A lysine on a short helix lay at the centre of this site on Protein DJ-1 homolog C (DJ1C) from Arabidopsis thaliana, offering a binder both a positive charge and a long hydrocarbon stem. The binder was an antibody Fv, and residues are numbered sequentially along each chain shown, not by an antibody scheme. All structures were computed, as was every verdict on whether a change strengthened, weakened or maintained binding; nothing was measured.

Target sequence: KKVLVPIGYGTEEIEAVVLVDVLRRAGADVTVASVEQKLEVEGSSGTRLLADVLISKCADQVYDLVALPGGMPGAVRLRDCEILEKIMKRQAEDKRLYGAISMAPAITLLPWGLLTRKRTTGHPAFFGKLPTFWAVKTNIQISGELTTSRGPGTSFQFALSLAEQLF

Starting heavy and light chains: VH: EVQLVQSGAEVKKPGASVKVSCKASGYTFTSYYIHWVRQAPGQGLEWIGGINPSSGYTFYRRKFQGRVTMTADTSTSTVYMELSSLRSEDTAVYYCAREPESDSGWDYWGQGTLVTVSS VL: DVQVTQSPSSLSASVGDRVTITCRSSESLLAKSGKTYLSWYLHKPGKAPQLLIYEVSNRFSGVPDRFSGSGSGTDFTLTISSLQPEDFATYYCQQYWETPMTFGQGTKVEIK

In silico complex, binder last:
Amino acid sequence: KKVLVPIGYGTEEIEAVVLVDVLRRAGADVTVASVEQKLEVEGSSGTRLLADVLISKCADQVYDLVALPGGMPGAVRLRDCEILEKIMKRQAEDKRLYGAISMAPAITLLPWGLLTRKRTTGHPAFFGKLPTFWAVKTNIQISGELTTSRGPGTSFQFALSLAEQLF
Amino acid sequence: EVQLVQSGAEVKKPGASVKVSCKASGYTFTSYYIHWVRQAPGQGLEWIGGINPSSGYTFYRRKFQGRVTMTADTSTSTVYMELSSLRSEDTAVYYCAREPESDSGWDYWGQGTLVTVSS
Amino acid sequence: DVQVTQSPSSLSASVGDRVTITCRSSESLLAKSGKTYLSWYLHKPGKAPQLLIYEVSNRFSGVPDRFSGSGSGTDFTLTISSLQPEDFATYYCQQYWETPMTFGQGTKVEIK
């Protein structure tokens, strides 16, 4: 099972690292890709993270799961990455699994139009930006191929839910 | 001086495998991607895939997925490309090329390795 | 996949001629950073390809001033201002914006 976890400047370290660690321990082939112009990026709390590859090298790969960490400005850096947007839209079109935690549902997925008619949750501070009739206040929300979660405190639950869906 | 030196020409039968080496010198091996490109007789350049030697991460063109394996040996600064289940259309000159982590193009290439697949 | 298409496929020219080769990309190669991911290579039989131009217009180290690149977005041009005997070769454009990395089909520049 192939998994993509993109990171950028200001990515939430807990959310990113828990995703990668849990999914790799479950047996997934996890790629950490930087959306910046270099492999080393600084997370939202100042931790330096080293990606496996730049996102441009992932453009034509097929992933069983694409999982987006949150963080500010991390979620914005992901939103603004043209190549990641193409990957995610293709993921959704093909009905393959994707997930977003914390700020990523409202900040990253919503502008891409990937929350249409999907029950979603997200970071309490950004919950009001989610579509009114589809937003829910659960720790984990699965809506078809999309899984969403609330923040660093639900990172393990989020990653374990994704692992269960992959295997 | 930056150099990429490839292994010598190979003649293979259909169904066999070939492993081509690309030895790097004159620079920090783990700071650059290595790509593989081939040119079949009378054809243009075709990208096969690449590897990040620092992480070992590989990224292959879809048509080669499942037949190509790239590895890196940081102790000898050498990248290997292995292509399996060879067919006559795999006859080509195979090149390695380096790409900086930054966006400045593929500046140095190996001399090429002719792989001939024939009965 | 991002496709790049060159024109012409071949041309005949004399030493001293001005040569222009065009390359068109199926998608914009301009990133939000302002960088454009288009390069040009020279390739002679029996030799390794040589980088001439990167990021549309930047000459690689050691490349003579007679080589210049221009263009934007999807349309690009390589110009050789005064063709020299060593310039008879095949030229390729390449997009390196995203995988699969793709080359144009090549333009063979032959002596007239």
């Amino acid at each position: 099972k192939k998994v993509l976890v993109p990171i950028g400047y200001g990515t939430e370290e807990i959310e990113a690292v828990v995703l990668v660690d849990v999914l790799r321990r479950a047996g997934a082939d996890v790629t950490v890709a930087s959306v910046e112009q270099k492999l080393e990026v600084e997370g939202s709390s100042g931790t330096r993270l080293l990606a496996d590859v730049l996102i441009s090298k992932c453009a034509d790969q097929v992933y069983d799961l694409v999982a987006l960490p949150g963080g500010m400005p991390g979620a914005v850096r992901l939103r603004d990455c043209e190549i990641l947007e193409k990957i995610m839209k293709r993921q959704a079109e093909d009905k393959r699994l994707y997930g977003a935690i914390s700020m990523a549902p409202a900040i990253t997925l919503l502008p891409w139009g990937l929350l249409t008619r999907k029950r979603t949750t997200g970071h309490p501070a950004f919950f009001g930006k989610l579509p009114t009739f589809w937003a829910v206040k659960t720790n984990i929300q699965i809506s078809g191929e999309l899984t969403t979660s609330r923040g660093p405190g639900t990172s393990f639950q989020f990653a374990l839910s994704l692992a269960e869906q992959l295997f | 001086e930056v150099q990429l030196v490839q292994s010598g020409a190979e003649v293979k039968k259909p169904g066999a495998s070939v492993k081509v080496s690309c030895k790097a010198s004159g620079y920090t091996f783990t700071s650059y991607y290595i790509h593989w490109v081939r040119q079949a007789p009378g054809q243009g350049l075709e990208w096969i895939g690449g590897i990040n030697p620092s992480s070992g991460y590989t990224f292959y063109r879809r048509k080669f997925q499942g037949r190509v394996t790239m590895t890196a040996d940081t102790s000898t600064s050498t990248v290997y490309m292995e292509l399996s289940s060879l067919r006559s259309e795999d006859t080509a000159v195979y090149y390695c090329a380096r790409e900086p982590e930054s966006d400045s193009g593929w500046d140095y290439w190996g001399q090429g390795t002719l792989v001939t697949v024939s009965s | 996949d991002v496709q790049v298409t060159q024109s012409p496929s071949s041309l005949s020219a004399s030493v001293g001629d001005r040569v222009t080769i065009t390359c068109r990309s199926s998608e914009s190669l301009l990133a939000k950073s302002g960088k454009t991911y288009l390069s040009w290579y020279l390739h002679k039989p029996g030799k390794a390809p040589q980088l001439l131009i990167y990021e549309v217009s930047n000459r690689f180290s050691g490349v003579p001033d007679r080589f210049s690149g221009s263009g934007s977005g999807t349309d690009f041009t390589l110009t050789i201002s005064s063709l020299q005997p060593e310039d008879f070769a095949t030229y390729y454009c390449q997009q390196y914006w995203e995988t699969p990395m793709t080359f144009g089909q090549g333009t063979k520049v032959e002596i007239k």

Binder residues are marked heavy or light, and unmarked residues belong to the target. In the starting model the lysine, K57, formed a salt bridge with heavy E99 and was surrounded by heavy Y33, heavy F59, light T99 and light M101. On one side, CDR-H2 covered T31, D52 and V53, while CDR-H3 reached L39. On the other, the light chain met A59, D60 and a second helical stretch bearing D80, E82, I83 and K86. Each round altered the best design so far, called the working design.

Round 1 tried light T99N, which was far inferior by the score and was dropped. The CDR-L3 threonine had hydrogen-bonded to the backbone of S56, K57, A59 and D60 and to the D60 side chain. With asparagine, the antibody could not be placed reliably. Asparagine is also polar, but it is longer and lacks the beta branch, so it probably could not reproduce that close-fitting network.

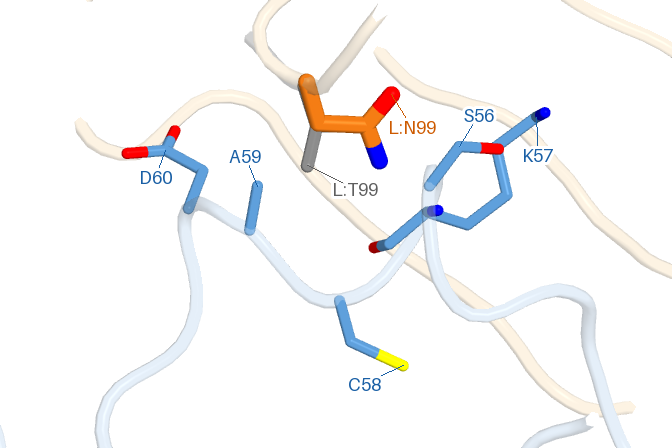
Light T99N beside target residues S56 to D60, with the old side chain in gray, the new one in orange and the target in blue. Only one of the repeated predictions is pictured each time, with dashes for its possible hydrogen bonds; the description keeps to bonds found in a majority of the models.

In round 2, heavy N52Y proved inferior by the score, so the asparagine stayed. It had hydrogen-bonded from CDR-H2 to the backbone of D52, whereas the tyrosine leaned on L39. Heavy S55 and heavy Y57 lost their packing against D52, heavy F59 lost V53, and heavy R62 came near the like-charged R90. The ring seemed to gain its contact at the cost of unseating the loop.

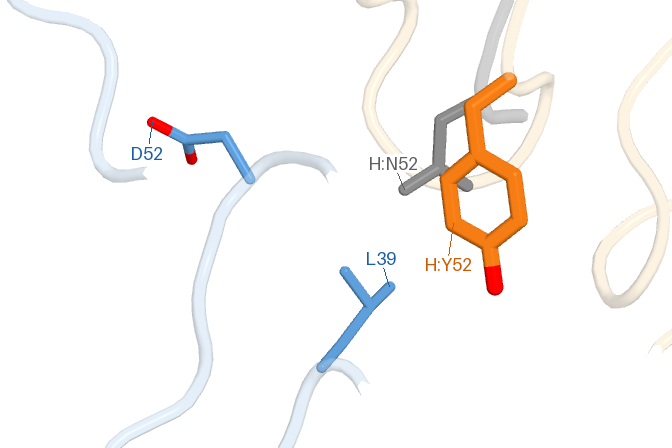
Heavy N52Y with target residues L39 and D52.

Heavy Y57W, in round 3, gave a design far inferior by the score and was not kept. The CDR-H2 tyrosine had lain across T31, D52 and V53, and the tryptophan variant had no dependable pose. An aromatic ring alone was evidently not enough, and the larger indole may have fitted this surface poorly.

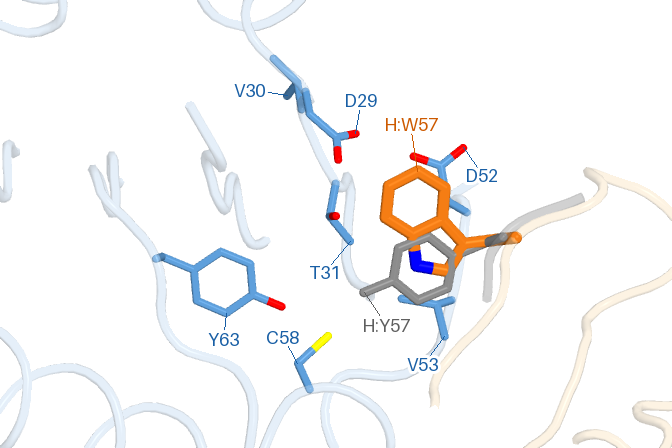
Heavy Y57W among target residues including T31, D52, V53 and Y63.

Round 4 made the change light W97Y. It was superior by the score and entered the working design. The CDR-L3 tryptophan had rested against both E82 and I83, while tyrosine kept only I83. A smaller ring with a hydroxyl may sit more easily on a hydrophobic residue edged by charges, though the contacts alone did not explain the gain.

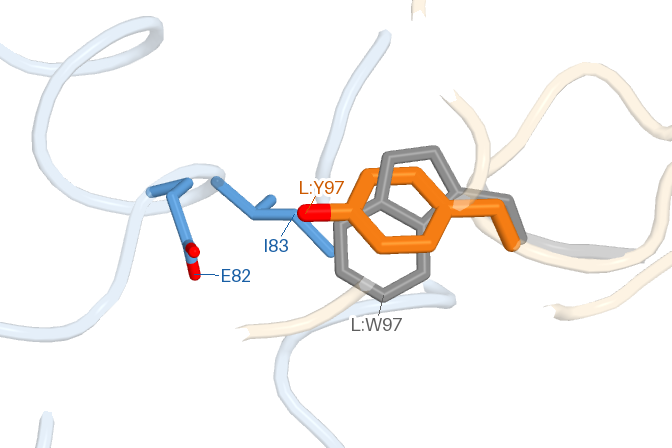
Light W97Y with target residues E82 and I83.

Round 5 paired heavy S102K with light E27Q and came out about level by the score, so neither was adopted. The CDR-H3 serine had no stable partner, and the lysine only grazed Q37. In CDR-L1, glutamine replaced the salt bridge to K86 with a hydrogen bond. Either a neutral partner served K86 about as well, or the two changes offset each other.

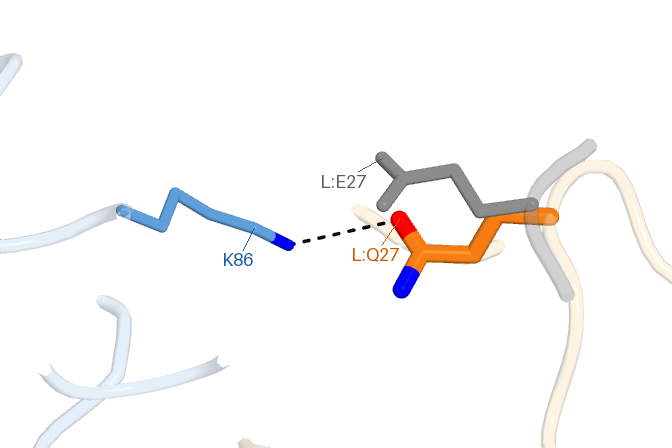
Light E27Q with target residue K86.

Heavy S54F, heavy E99W and light M101Y went in together in round 6, and the set was far inferior by the score and discarded. Beforehand, the serine had brushed L39, the glutamate had paired with the charge of K57, and the methionine had packed against that same lysine. No trustworthy pose remained afterwards. Replacing the lysine's acidic partner with a bulky ring was a plausible cause, but the round did not separate the three changes.

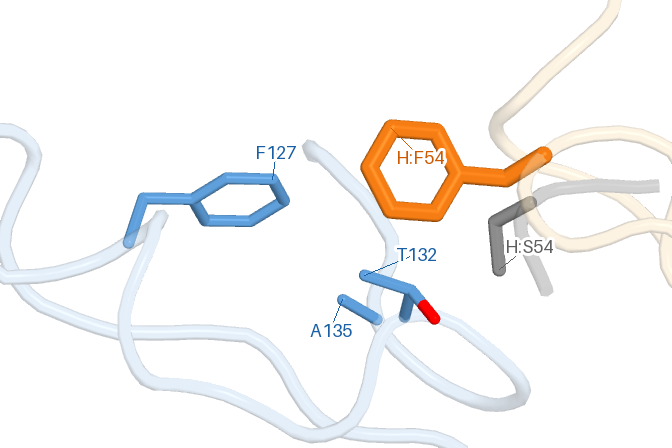
Heavy S54F with target residues F127, T132 and A135, the earlier binder overlaid on the new pose.

Round 7 tested heavy N52G. By the score it was far inferior, and the working design stood. The side chain that had bonded to the D52 backbone was gone, and the model settled on no reliable arrangement. Glycine may also have loosened the loop. Together with round 2, this suggested that the position needed a compact polar side chain able to reach that backbone.

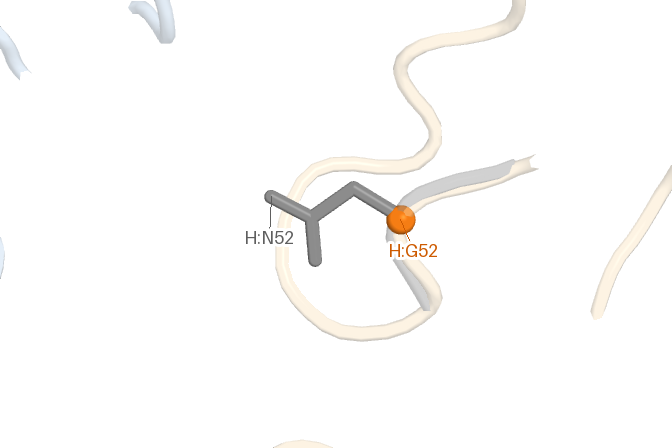
Heavy N52G, with the earlier binder overlaid on the new pose and no target residue near enough to draw.

Round 8 combined heavy Y57W, heavy F59D and heavy S102H, a variant that was far inferior by the score and was set aside. The tyrosine and phenylalanine had jointly covered V53, with the latter also against K57, while the serine had no lasting contact. The new pose was too uncertain to interpret. Aspartate would be a poor substitute for a hydrophobic ring, but heavy Y57W had caused a large drop alone, so the effects of the other two stayed unknown.

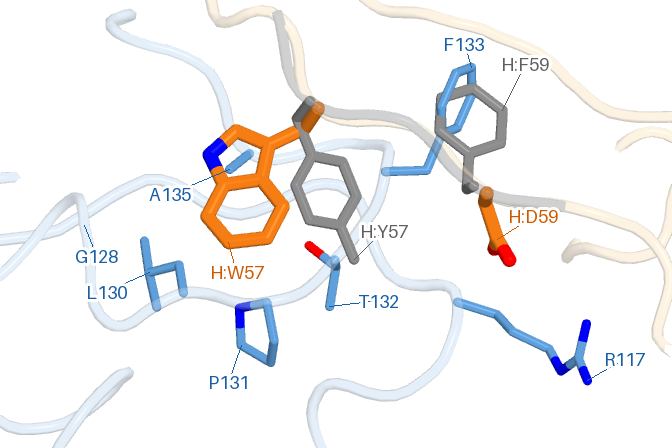
Heavy Y57W and heavy F59D with target residues including R117, L130, P131 and F133, the earlier binder overlaid on the new pose.

Round 9 brought heavy E101Y, heavy S102Y and light M101Y. The result was superior by the score, and all three were carried forward. In CDR-H3, heavy E101 had by then been hydrogen-bonding to the L39 backbone; its replacement packed against that leucine, and heavy Y102 lightly touched Q37 and L54. Light Y101 kept the methionine's packing on K57 and added hydrogen bonds to S56 and K57. These gains apparently outweighed the loss of contact between heavy S55 and D52, although no single change could be credited. Light M101Y had also appeared in round 6, showing that a losing combination can contain a usable change.

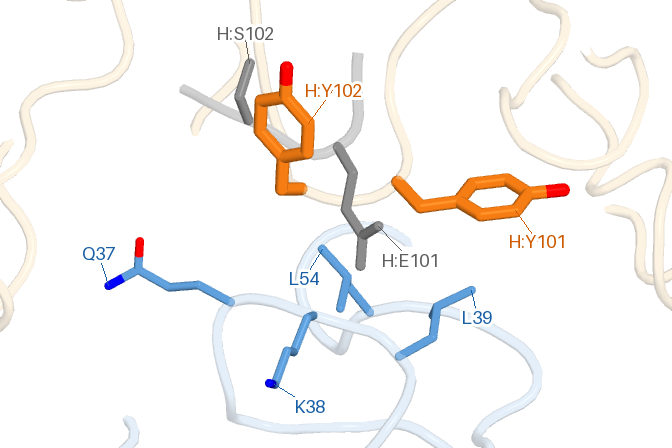
Heavy E101Y and heavy S102Y with target residues Q37, K38, L39 and L54.

With light T99R, round 10 was far inferior by the score, and threonine was retained. Its hydrogen bonds along S56 to D60 gave way to a complex that could not be modelled with confidence. Both asparagine and the much longer arginine can donate hydrogen bonds, so the requirement here was probably threonine's particular size and shape.

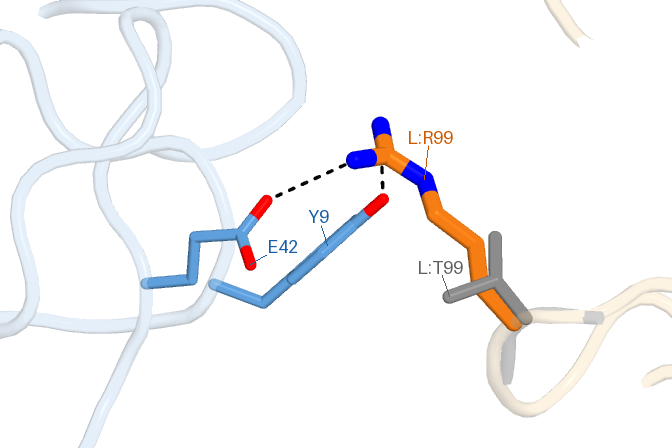
Light T99R with target residues Y9 and E42, the earlier binder overlaid on the new pose.

Round 11 joined heavy Y33W to two reversions, heavy Y101E and light Y101M. This was far inferior by the score and went no further. Heavy Y33, in CDR-H1, had bonded to the L54 backbone while lying against K57, and the other two tyrosines had engaged L39, S56 and K57. The variant found no convincing pose. Since both restored residues had supported an interface in the starting design, suspicion fell on the tryptophan, though it was not tested alone.

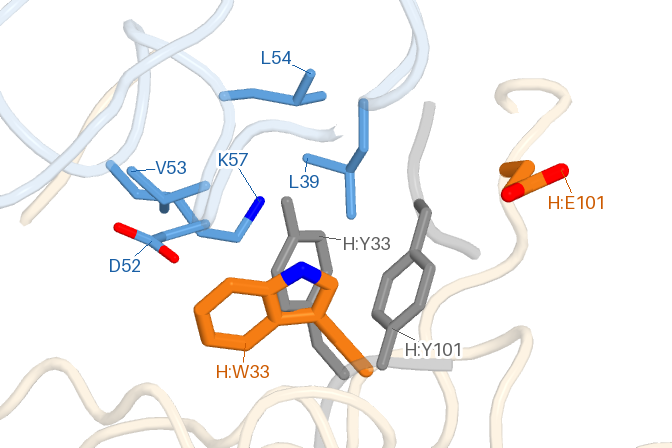
Heavy Y33W and heavy Y101E with target residues L39, D52, V53, L54 and K57.

In round 12, heavy Y33A with heavy Y101E was likewise far inferior by the score and was rejected. The changes removed the rings that had met K57 and L39, along with the hydroxyl available to the L54 backbone, and the antibody's placement became uncertain. Rounds 11 and 12 both fitted a need for tyrosine at heavy position 33, but both also carried heavy Y101E, which could have shared the blame.

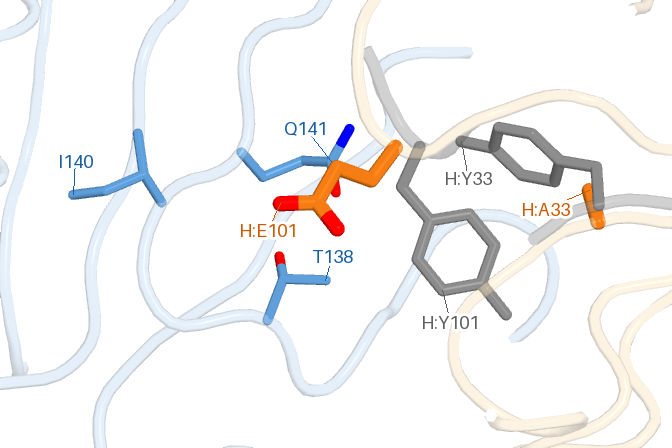
Heavy Y33A and heavy Y101E with target residues T138, I140 and Q141, the earlier binder overlaid on the new pose.

Light A31R followed in round 13, was superior by the score, and became part of the working design. The CDR-L1 alanine had scarcely reached E82, whereas arginine lay against it. The longer side chain probably helped by adding contact, and its positive charge may have suited the acidic surroundings, although no salt bridge was modelled for it.

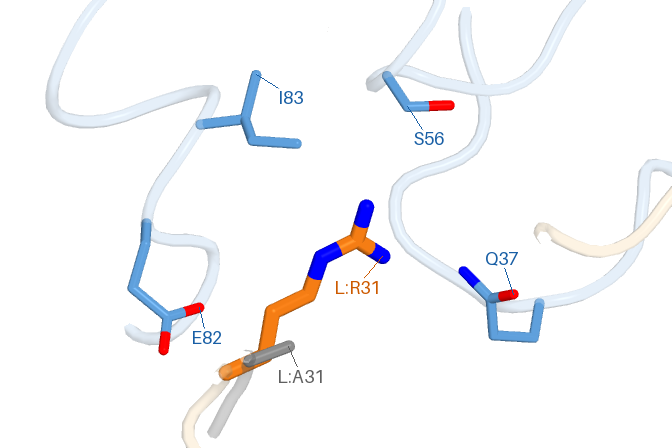
Light A31R with target residues Q37, S56, E82 and I83.

Round 14 introduced light L30I, light Y97E and light E98H, which together were inferior by the score and were not taken up. Isoleucine lost the leucine's faint contact with E82. Glutamate only skimmed S56 and I83, where tyrosine had packed on I83. Histidine kept the packing on A59 and I83 and added S56, but gave up the salt bridge to K86. Elsewhere, light R31 gained a salt bridge to E82 while drawing near the like-charged K86. Light K32 lost its salt bridge to D80, and hydrogen bonds from heavy Y57 to T31 and from light Y101 to S56 disappeared. Poorer cover of I83 and poorer charge pairing may both have contributed.

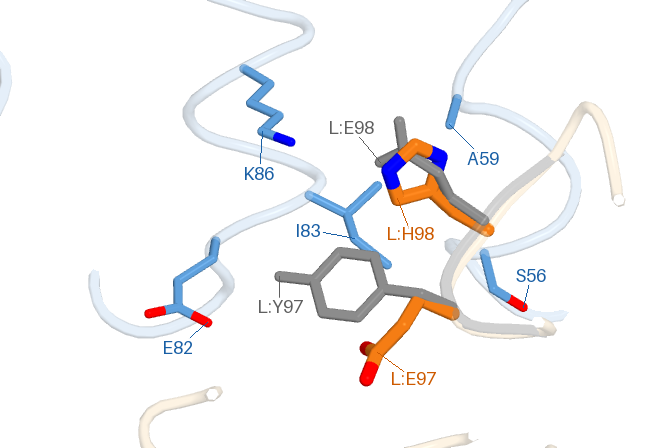
Light Y97E and light E98H with target residues S56, A59, E82, I83 and K86.

The best design overall was the one from round 13, far superior to the start by the score and with a confidently predicted interface. It carried heavy E101Y, heavy S102Y, light A31R, light W97Y and light M101Y.

Final heavy and light chains: VH: EVQLVQSGAEVKKPGASVKVSCKASGYTFTSYYIHWVRQAPGQGLEWIGGINPSSGYTFYRRKFQGRVTMTADTSTSTVYMELSSLRSEDTAVYYCAREPYYDSGWDYWGQGTLVTVSS VL: DVQVTQSPSSLSASVGDRVTITCRSSESLLRKSGKTYLSWYLHKPGKAPQLLIYEVSNRFSGVPDRFSGSGSGTDFTLTISSLQPEDFATYYCQQYYETPYTFGQGTKVEIK

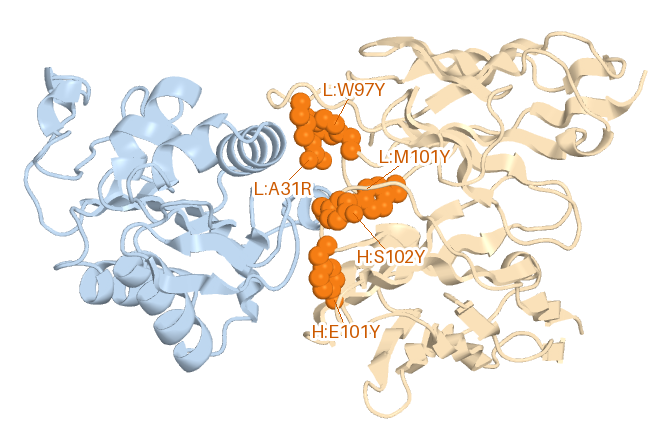
The whole final complex, with the target in pale blue, the binder in pale orange and side chains that differ from the start as orange spheres.

The predictions favored a binder that enclosed K57 with both acids and rings. In the final model, heavy E99 and heavy D103 paired with its charge, while heavy Y33, heavy F59 and light Y101 packed around it. The nearby target backbone was best served by compact polar side chains, threonine at light 99 and asparagine at heavy 52. Tyrosine suited the hydrophobic spots, at heavy 57 on V53, at light 97 on I83 and, as part of a combined change, at heavy 101 on L39. At the charged edge, the favored arrangement set light R31 and light K32 by E82 and D80, and light E27 and light E98 by K86, though glutamine at light 27 appeared tolerable.

The predictions argued most directly against replacing light T99 or heavy N52, and against tryptophan at heavy 57 or light 97. Less certainly, because those changes came in groups, they also argued against disturbing the residues that enclosed K57 or giving up the ring on I83 together with the salt bridge from light E98 to K86.